Target, the ATP synthase epsilon chain of a Chthoniobacterales bacterium: MAAKIHFEIVSPAGVSRSGEVDMVVLPTTTGEIGVLPHHEPVMTMLEPGEMAVTHDGKTTYAALGEGFAQITPGRISILTDMVAGEGEIDEDAVAKAVERAQTALANAANLSDEEASALEAGLKRNLAMLGVKRRRRSA

Starting design, a 67-residue minibinder: SLSLEELEEELKFYIREIKKTKGSKRVIAFRDFILVANAFIRKSKRKGKSYGKAYKLFEEVAEILKS

Predicted structure:
Amino acid sequence: MAAKIHFEIVSPAGVSRSGEVDMVVLPTTTGEIGVLPHHEPVMTMLEPGEMAVTHDGKTTYAALGEGFAQITPGRISILTDMVAGEGEIDEDAVAKAVERAQTALANAANLSDEEASALEAGLKRNLAMLGVKRRRRSA
Amino acid sequence: SLSLEELEEELKFYIREIKKTKGSKRVIAFRDFILVANAFIRKSKRKGKSYGKAYKLFEEVAEILKS
């Protein structure tokens, strides 16, 4: 039997996802990391982006927010401020939020550094959600 | 800039905020915790220090959020 990874995603709303899978690709602050069952131990910070999960030959995607991943052989523990699968994403609402954030950032002279940083983080989360939603359509 | 000890104290503060808050306030506290954790890990690496304390604090946050 092929080895599996037990993964768990925890957010401020509680346990959001858990299961046994073959492979996970995570968006880290230093790039994407592909995790297989025998991956060496690592701890890394996550940036907003798309997580890819492969199980029995099928790959599904979820949007992740900022967070942290702890990887050990056969296990991934993820803490994140947001996780959203394709069915949890309202594409029209997210697209409008992206447009609002881009417009606000284009007028950066009216923003403090803190306001701009918050808008950029939110923009990245929403772009991750759009990517998840639109990836399935373009397939 | 904050020392490693000061950053650790901030991590513990935000863990308490996460524990006692819910909803949008908890999300804000969680994001602040992540921001400080990133700074703590980066400074630990620059100083050649272990950041194993951060691992324990992440596990503590995970337990709080699961409860």

The site is mostly a face of target strands, including Val10, Met43, Met45, Phe68 and Leu79, bordered by loop residues such as Pro12, Glu66 and Asp81. The binder meets it with its second and third helices. All structures here are computed, and each outcome is a prediction about the interface, not a measured affinity. Every mutation is in the binder, and each mutant is compared with the template, the best design so far.

Phe30Tyr alters a helix 2 ring that rests against target Pro12, Leu79, Thr80 and Asp81. The modelled interface deteriorates. Tyrosine keeps those neighbours and hydrogen-bonds to the Thr80 backbone, but the bond may not repay the cost of burying a hydroxyl.

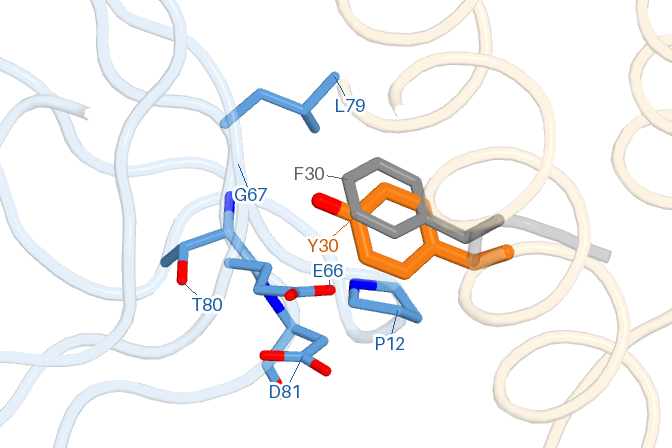
Phe30Tyr near target Pro12, Leu79, Thr80 and Asp81, with the old side chain gray, the new one orange and target residues blue. These views use one predicted model apiece and draw its polar contacts as dashes; the description keeps to bonds found in a majority of the models.

In Arg26His+Phe30Met+Ile34Pro+Lys66Leu, the original residues touch target Pro12, the patch around Leu79, Gly67, and Glu8, Val10 and Val15, respectively. The modelled interface deteriorates sharply. No reliable placement is found for the binder. Proline within helix 2 is a plausible cause, since it breaks backbone hydrogen bonding, but it is not tested alone.

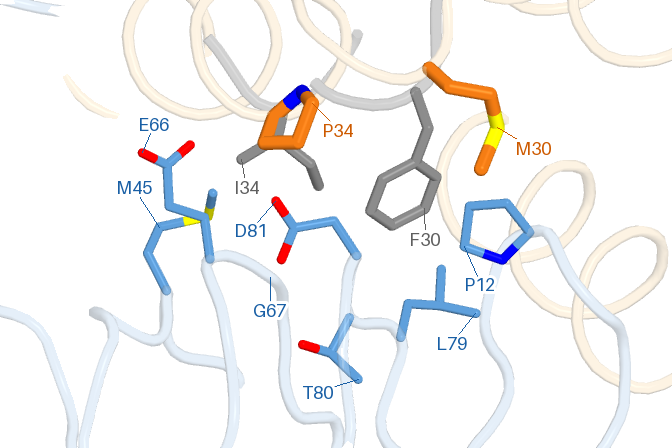
Phe30Met and Ile34Pro overlaid on the earlier pose, near target Pro12, Gly67 and Leu79.

Val27Leu lengthens a helix 2 side chain lying against target Pro12. The modelled interface is essentially unchanged. Leucine touches target Asp81 instead, apparently an even trade.

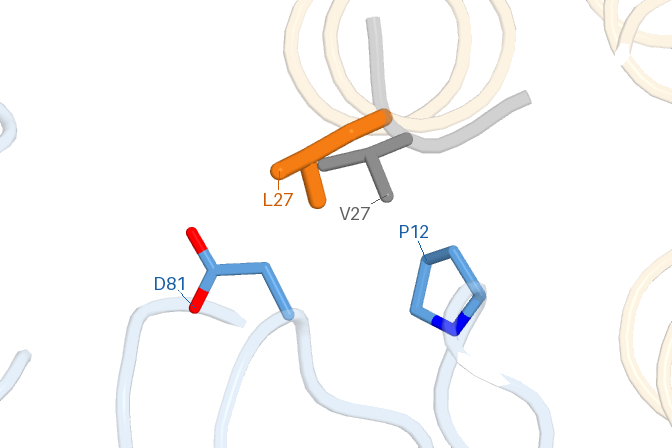
Val27Leu with target Pro12 and Asp81.

Phe58Ile replaces a helix 3 ring that contacts target Phe68 and Leu79. Here the modelled interface improves, and the mutant becomes the template. Isoleucine keeps Phe68 and exchanges Leu79 for Met43. A smaller, branched group may let the helix settle better against the strands.

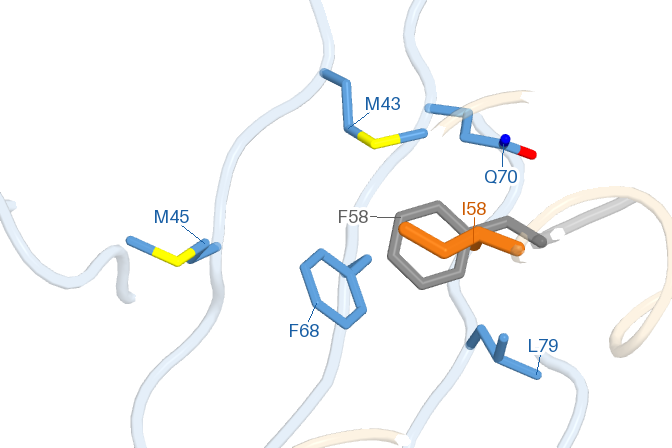
Phe58Ile among target Met43, Phe68 and Leu79.

Phe30Met+Asn38Asp+Glu59Gln+Leu65Lys spans both helices. Phe30 occupies the target's Pro12/Leu79 patch, Asn38 touches target Met45, Glu59 grazes target Gln70, and Leu65 covers target Val10, Ser11 and Pro12. A large deterioration follows, and the modelled binder has no dependable position. New charges beside nonpolar surface at 38 and 65 could be responsible, though the effects cannot be separated.

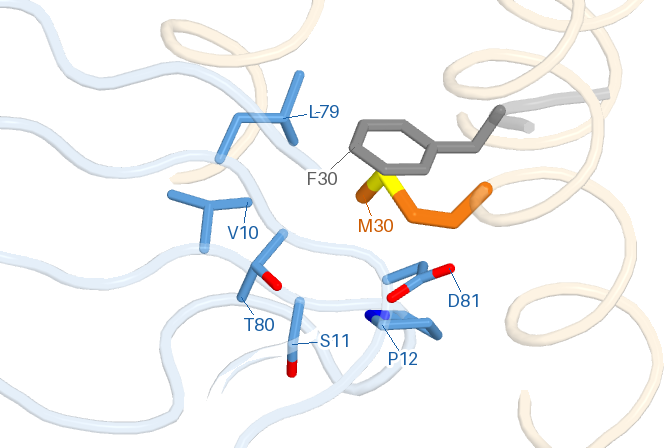
Phe30Met near target Pro12, Leu79 and Asp81.

Asn38Lys changes the helix 2 residue beside target Met45. The modelled interface improves, and Lys38 is carried forward. It lies along target Met45 and Phe68, hydrogen-bonds to the Leu46 backbone and forms a salt bridge with Glu66. Lysine probably suits this spot because its hydrocarbon stem crosses nonpolar surface while its charged tip reaches polar partners. Binder Arg31 also comes into contact with target Arg125.

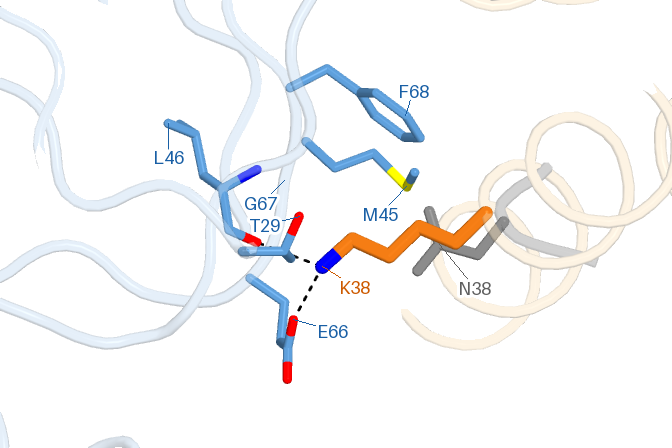
Asn38Lys with target Met45, Leu46, Glu66 and Phe68.

Phe30Glu+Arg42Phe+Tyr55Trp+Ala62Tyr replaces the ring on the target's Pro12/Leu79 patch, an arginine on target Met45, a tyrosine on target Met43 and an alanine just within reach of target Val10 and Leu79. The modelled interface deteriorates greatly. Phe42 keeps Met45, and Trp55 and Tyr62 gain contacts, but Glu30 retains only Pro12. Binder Arg31 loses its salt bridge to target Asp81, and binder Ile41 leaves target Phe68. An acid so near Asp81 is one suspect.

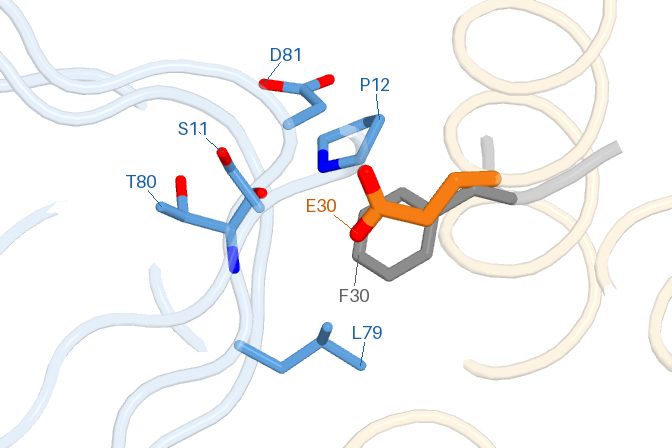
Phe30Glu near target Pro12, Leu79 and Asp81.

Arg26Lys+Lys38Gln+Ile41Phe+Ile58Val involves a marginal contact with target Pro12, the lysine bridging to target Glu66, and isoleucines that both touch target Phe68. The result is a deterioration of the modelled interface. Phe41 adds target Met43 and Met45, and Lys26 and Val58 keep their predecessors' partners. Gln38 lacks both the salt bridge and the backbone hydrogen bond, which may outweigh the added packing.

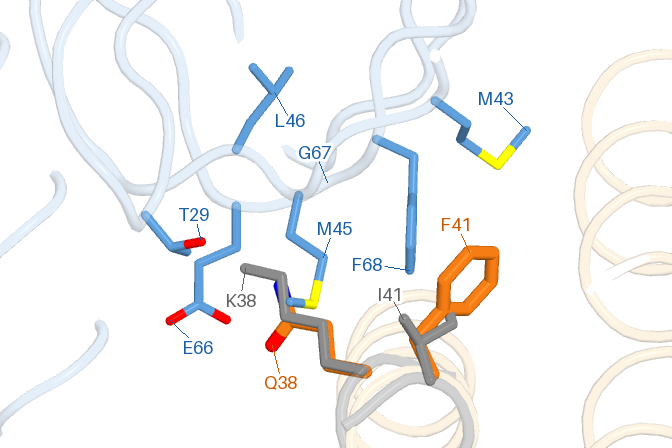
Lys38Gln and Ile41Phe with target Met43, Met45, Glu66 and Phe68.

Lys56Glu reverses a helix 3 charge that has no stable contact with the target. The modelled interface holds level, and the template stays. Glutamate finds no partner either, and binder Arg31 slips off target Arg125 without evident cost.

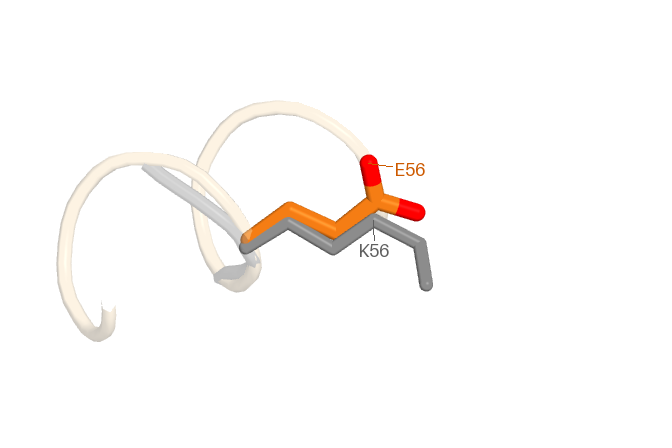
Lys56Glu, with no target residue near enough to draw.

Phe30Tyr+Lys38Tyr+Arg42Leu+Leu65Met changes the residues facing target Leu79, Glu66, Met45 and Val10, respectively. The modelled interface deteriorates. Tyr30 hydrogen-bonds to the target backbone at Val10 and Thr80, and Leu42 and Met65 keep the earlier contacts. Tyr38 preserves the bond to target Leu46 but cannot form a salt bridge, and binder Arg31 loses its own with target Asp81. Those losses may contribute, as may Tyr30, which was unfavorable alone.

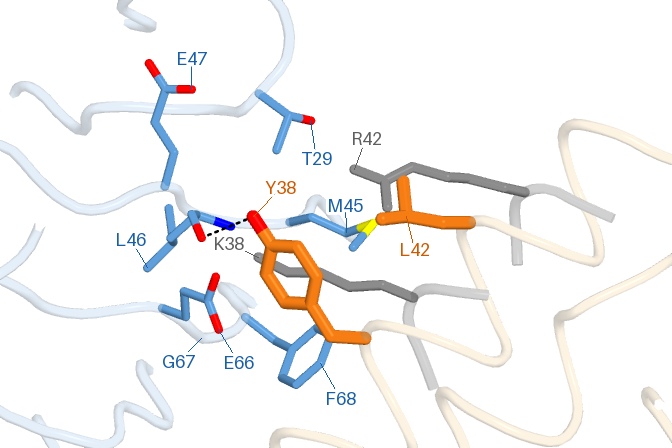
Lys38Tyr and Arg42Leu near target Met45, Leu46, Glu66 and Phe68.

Glu59Asp shortens a helix 3 acid that, in this template, hydrogen-bonds to target Gln70. Little changes in the modelled interface, and the mutation is not kept. Aspartate makes no lasting contact, so the bond seems dispensable.

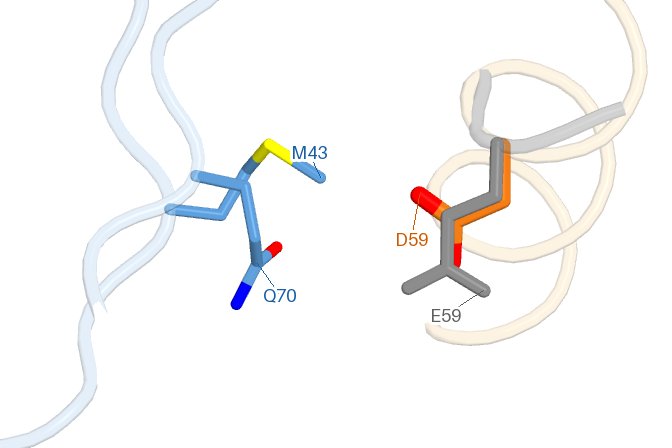
Glu59Asp with target Met43 and Gln70.

Ala37Glu+Lys38Leu+Ile41Tyr+Glu59Arg alters the helix 2 residues at 37, 38 and 41, all touching target Phe68, along with the partner of target Gln70. The modelled interface deteriorates severely. Glu37 sets a charge against Phe68, Leu38 keeps only target Met45, Tyr41 moves to target Met43, and Arg59 has no steady partner. Disrupted packing around Phe68 and the loss of Lys38's polar bonds are likely contributors.

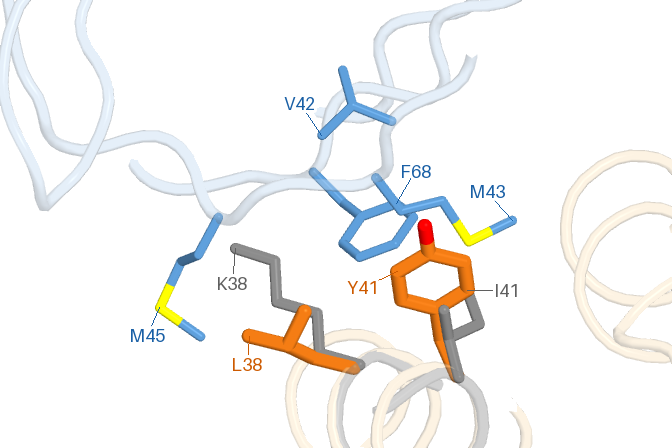
Lys38Leu and Ile41Tyr near target Met43, Met45 and Phe68, with the old binder overlaid on the new pose.

Ala62Lys extends a small helix 3 residue that only brushes target Val10 and Leu79. The modelled interface neither improves nor deteriorates appreciably. Lysine touches Leu79 and hydrogen-bonds to target Ser77, gains perhaps offset by confining a flexible, charged chain.

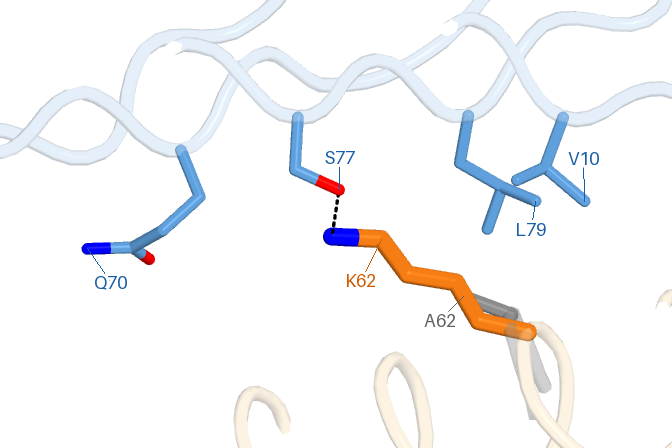
Ala62Lys with target Val10, Ser77 and Leu79.

Arg42Lys swaps the basic residue lying on target Met45. The modelled interface stays about the same. Lysine keeps that contact, presumably because either hydrocarbon stem will serve, while binder Arg31 again leaves target Arg125.

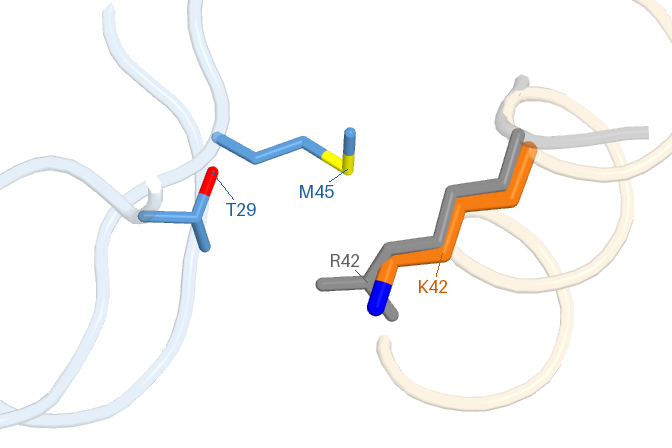
Arg42Lys with target Thr29 and Met45.

Val27Leu+Phe30Leu+Tyr55Trp+Glu59Asp starts from a valine on target Pro12, the ring on the target's Pro12/Leu79 patch, a tyrosine on target Met43 and the acid bonded to target Gln70. The modelled interface improves, and all four mutations enter the template. Leu27 touches target Asp81, Leu30 keeps Pro12, Leu79 and Asp81, and Asp59 only grazes Gln70. Trp55 spreads across target Met43, Thr44, Phe68 and Ala69. Since the changes at 27 and 59 were neutral alone, Leu30 and Trp55 are the likelier contributors, but neither is isolated.

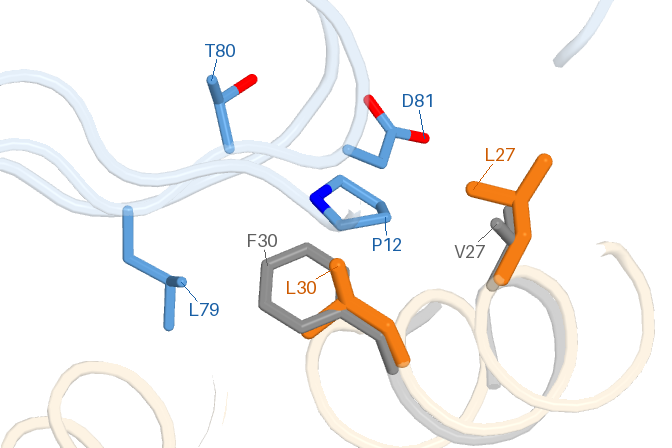
Phe30Leu and Val27Leu with target Pro12, Leu79 and Asp81.

Lys66Ile replaces a helix 3 lysine that forms a salt bridge with target Glu8 and lies on target Val10 and Val15. There is no real shift in the modelled interface. Isoleucine keeps both valines and drops the bridge, suggesting that this charge pair adds little or that nonpolar packing makes up for it.

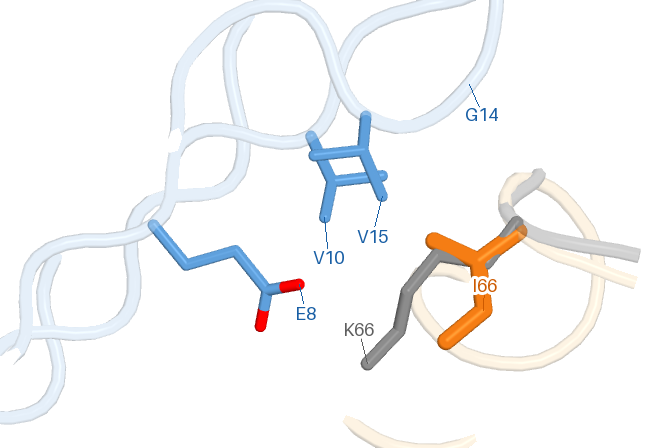
Lys66Ile with target Glu8, Val10 and Val15.

Trp55Met removes the broad ring covering target Met43, Thr44, Phe68 and Ala69. The modelled interface is comparable, so the template stands. Methionine touches only Met43, which binder Tyr51 now also reaches. The wider footprint of tryptophan therefore appears inessential.

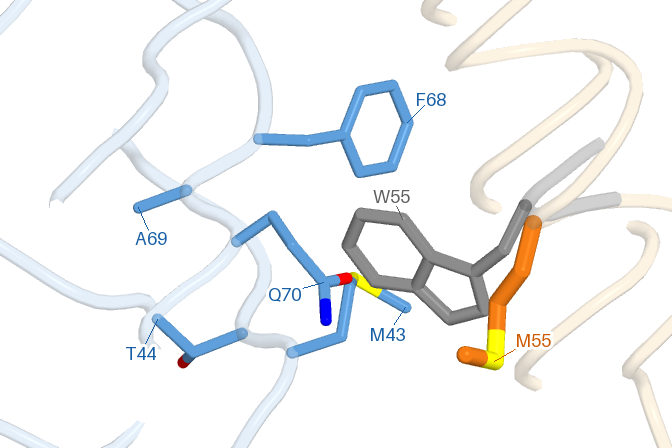
Trp55Met with target Met43, Thr44, Phe68 and Ala69.

The best design overall carries Val27Leu+Phe30Leu+Asn38Lys+Tyr55Trp+Phe58Ile+Glu59Asp. Its modelled interface is confidently predicted and greatly improved over the start.

Final design: SLSLEELEEELKFYIREIKKTKGSKRLIALRDFILVAKAFIRKSKRKGKSYGKAWKLIDEVAEILKS

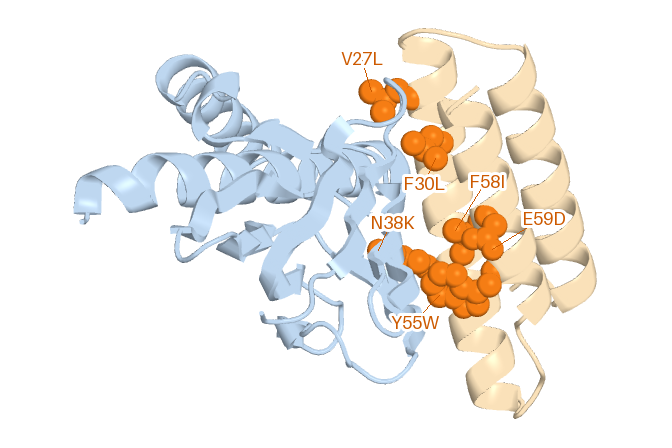
The final complex, with the target pale blue, the binder pale orange and side chains that differ from the start as orange spheres.

For this target, the predictions favor moderately sized nonpolar side chains across the strand face. Binder Ile34, Ala37, Ile41 and Ile58 surround target Phe68, with isoleucine preferred to phenylalanine at 58. Binder Leu30, Val61 and Leu65 cover the patch formed by target Val10, Pro12 and Leu79. The best-supported polar feature is binder Lys38, whose stem crosses target Met45 and Phe68 and whose tip reaches Glu66 and the Leu46 backbone. The final design also keeps the salt bridge from binder Arg31 to target Asp81.

Binder positions 27, 42, 55, 56, 59, 62 and 66 each tolerate the single substitution tried, and an added hydrogen bond is no guarantee of a gain. The predictions disfavor tyrosine at 30. On the less certain evidence of combined mutations, they also argue against proline at 34, charges at 30, 37 or 65, and giving up the lysine at 38.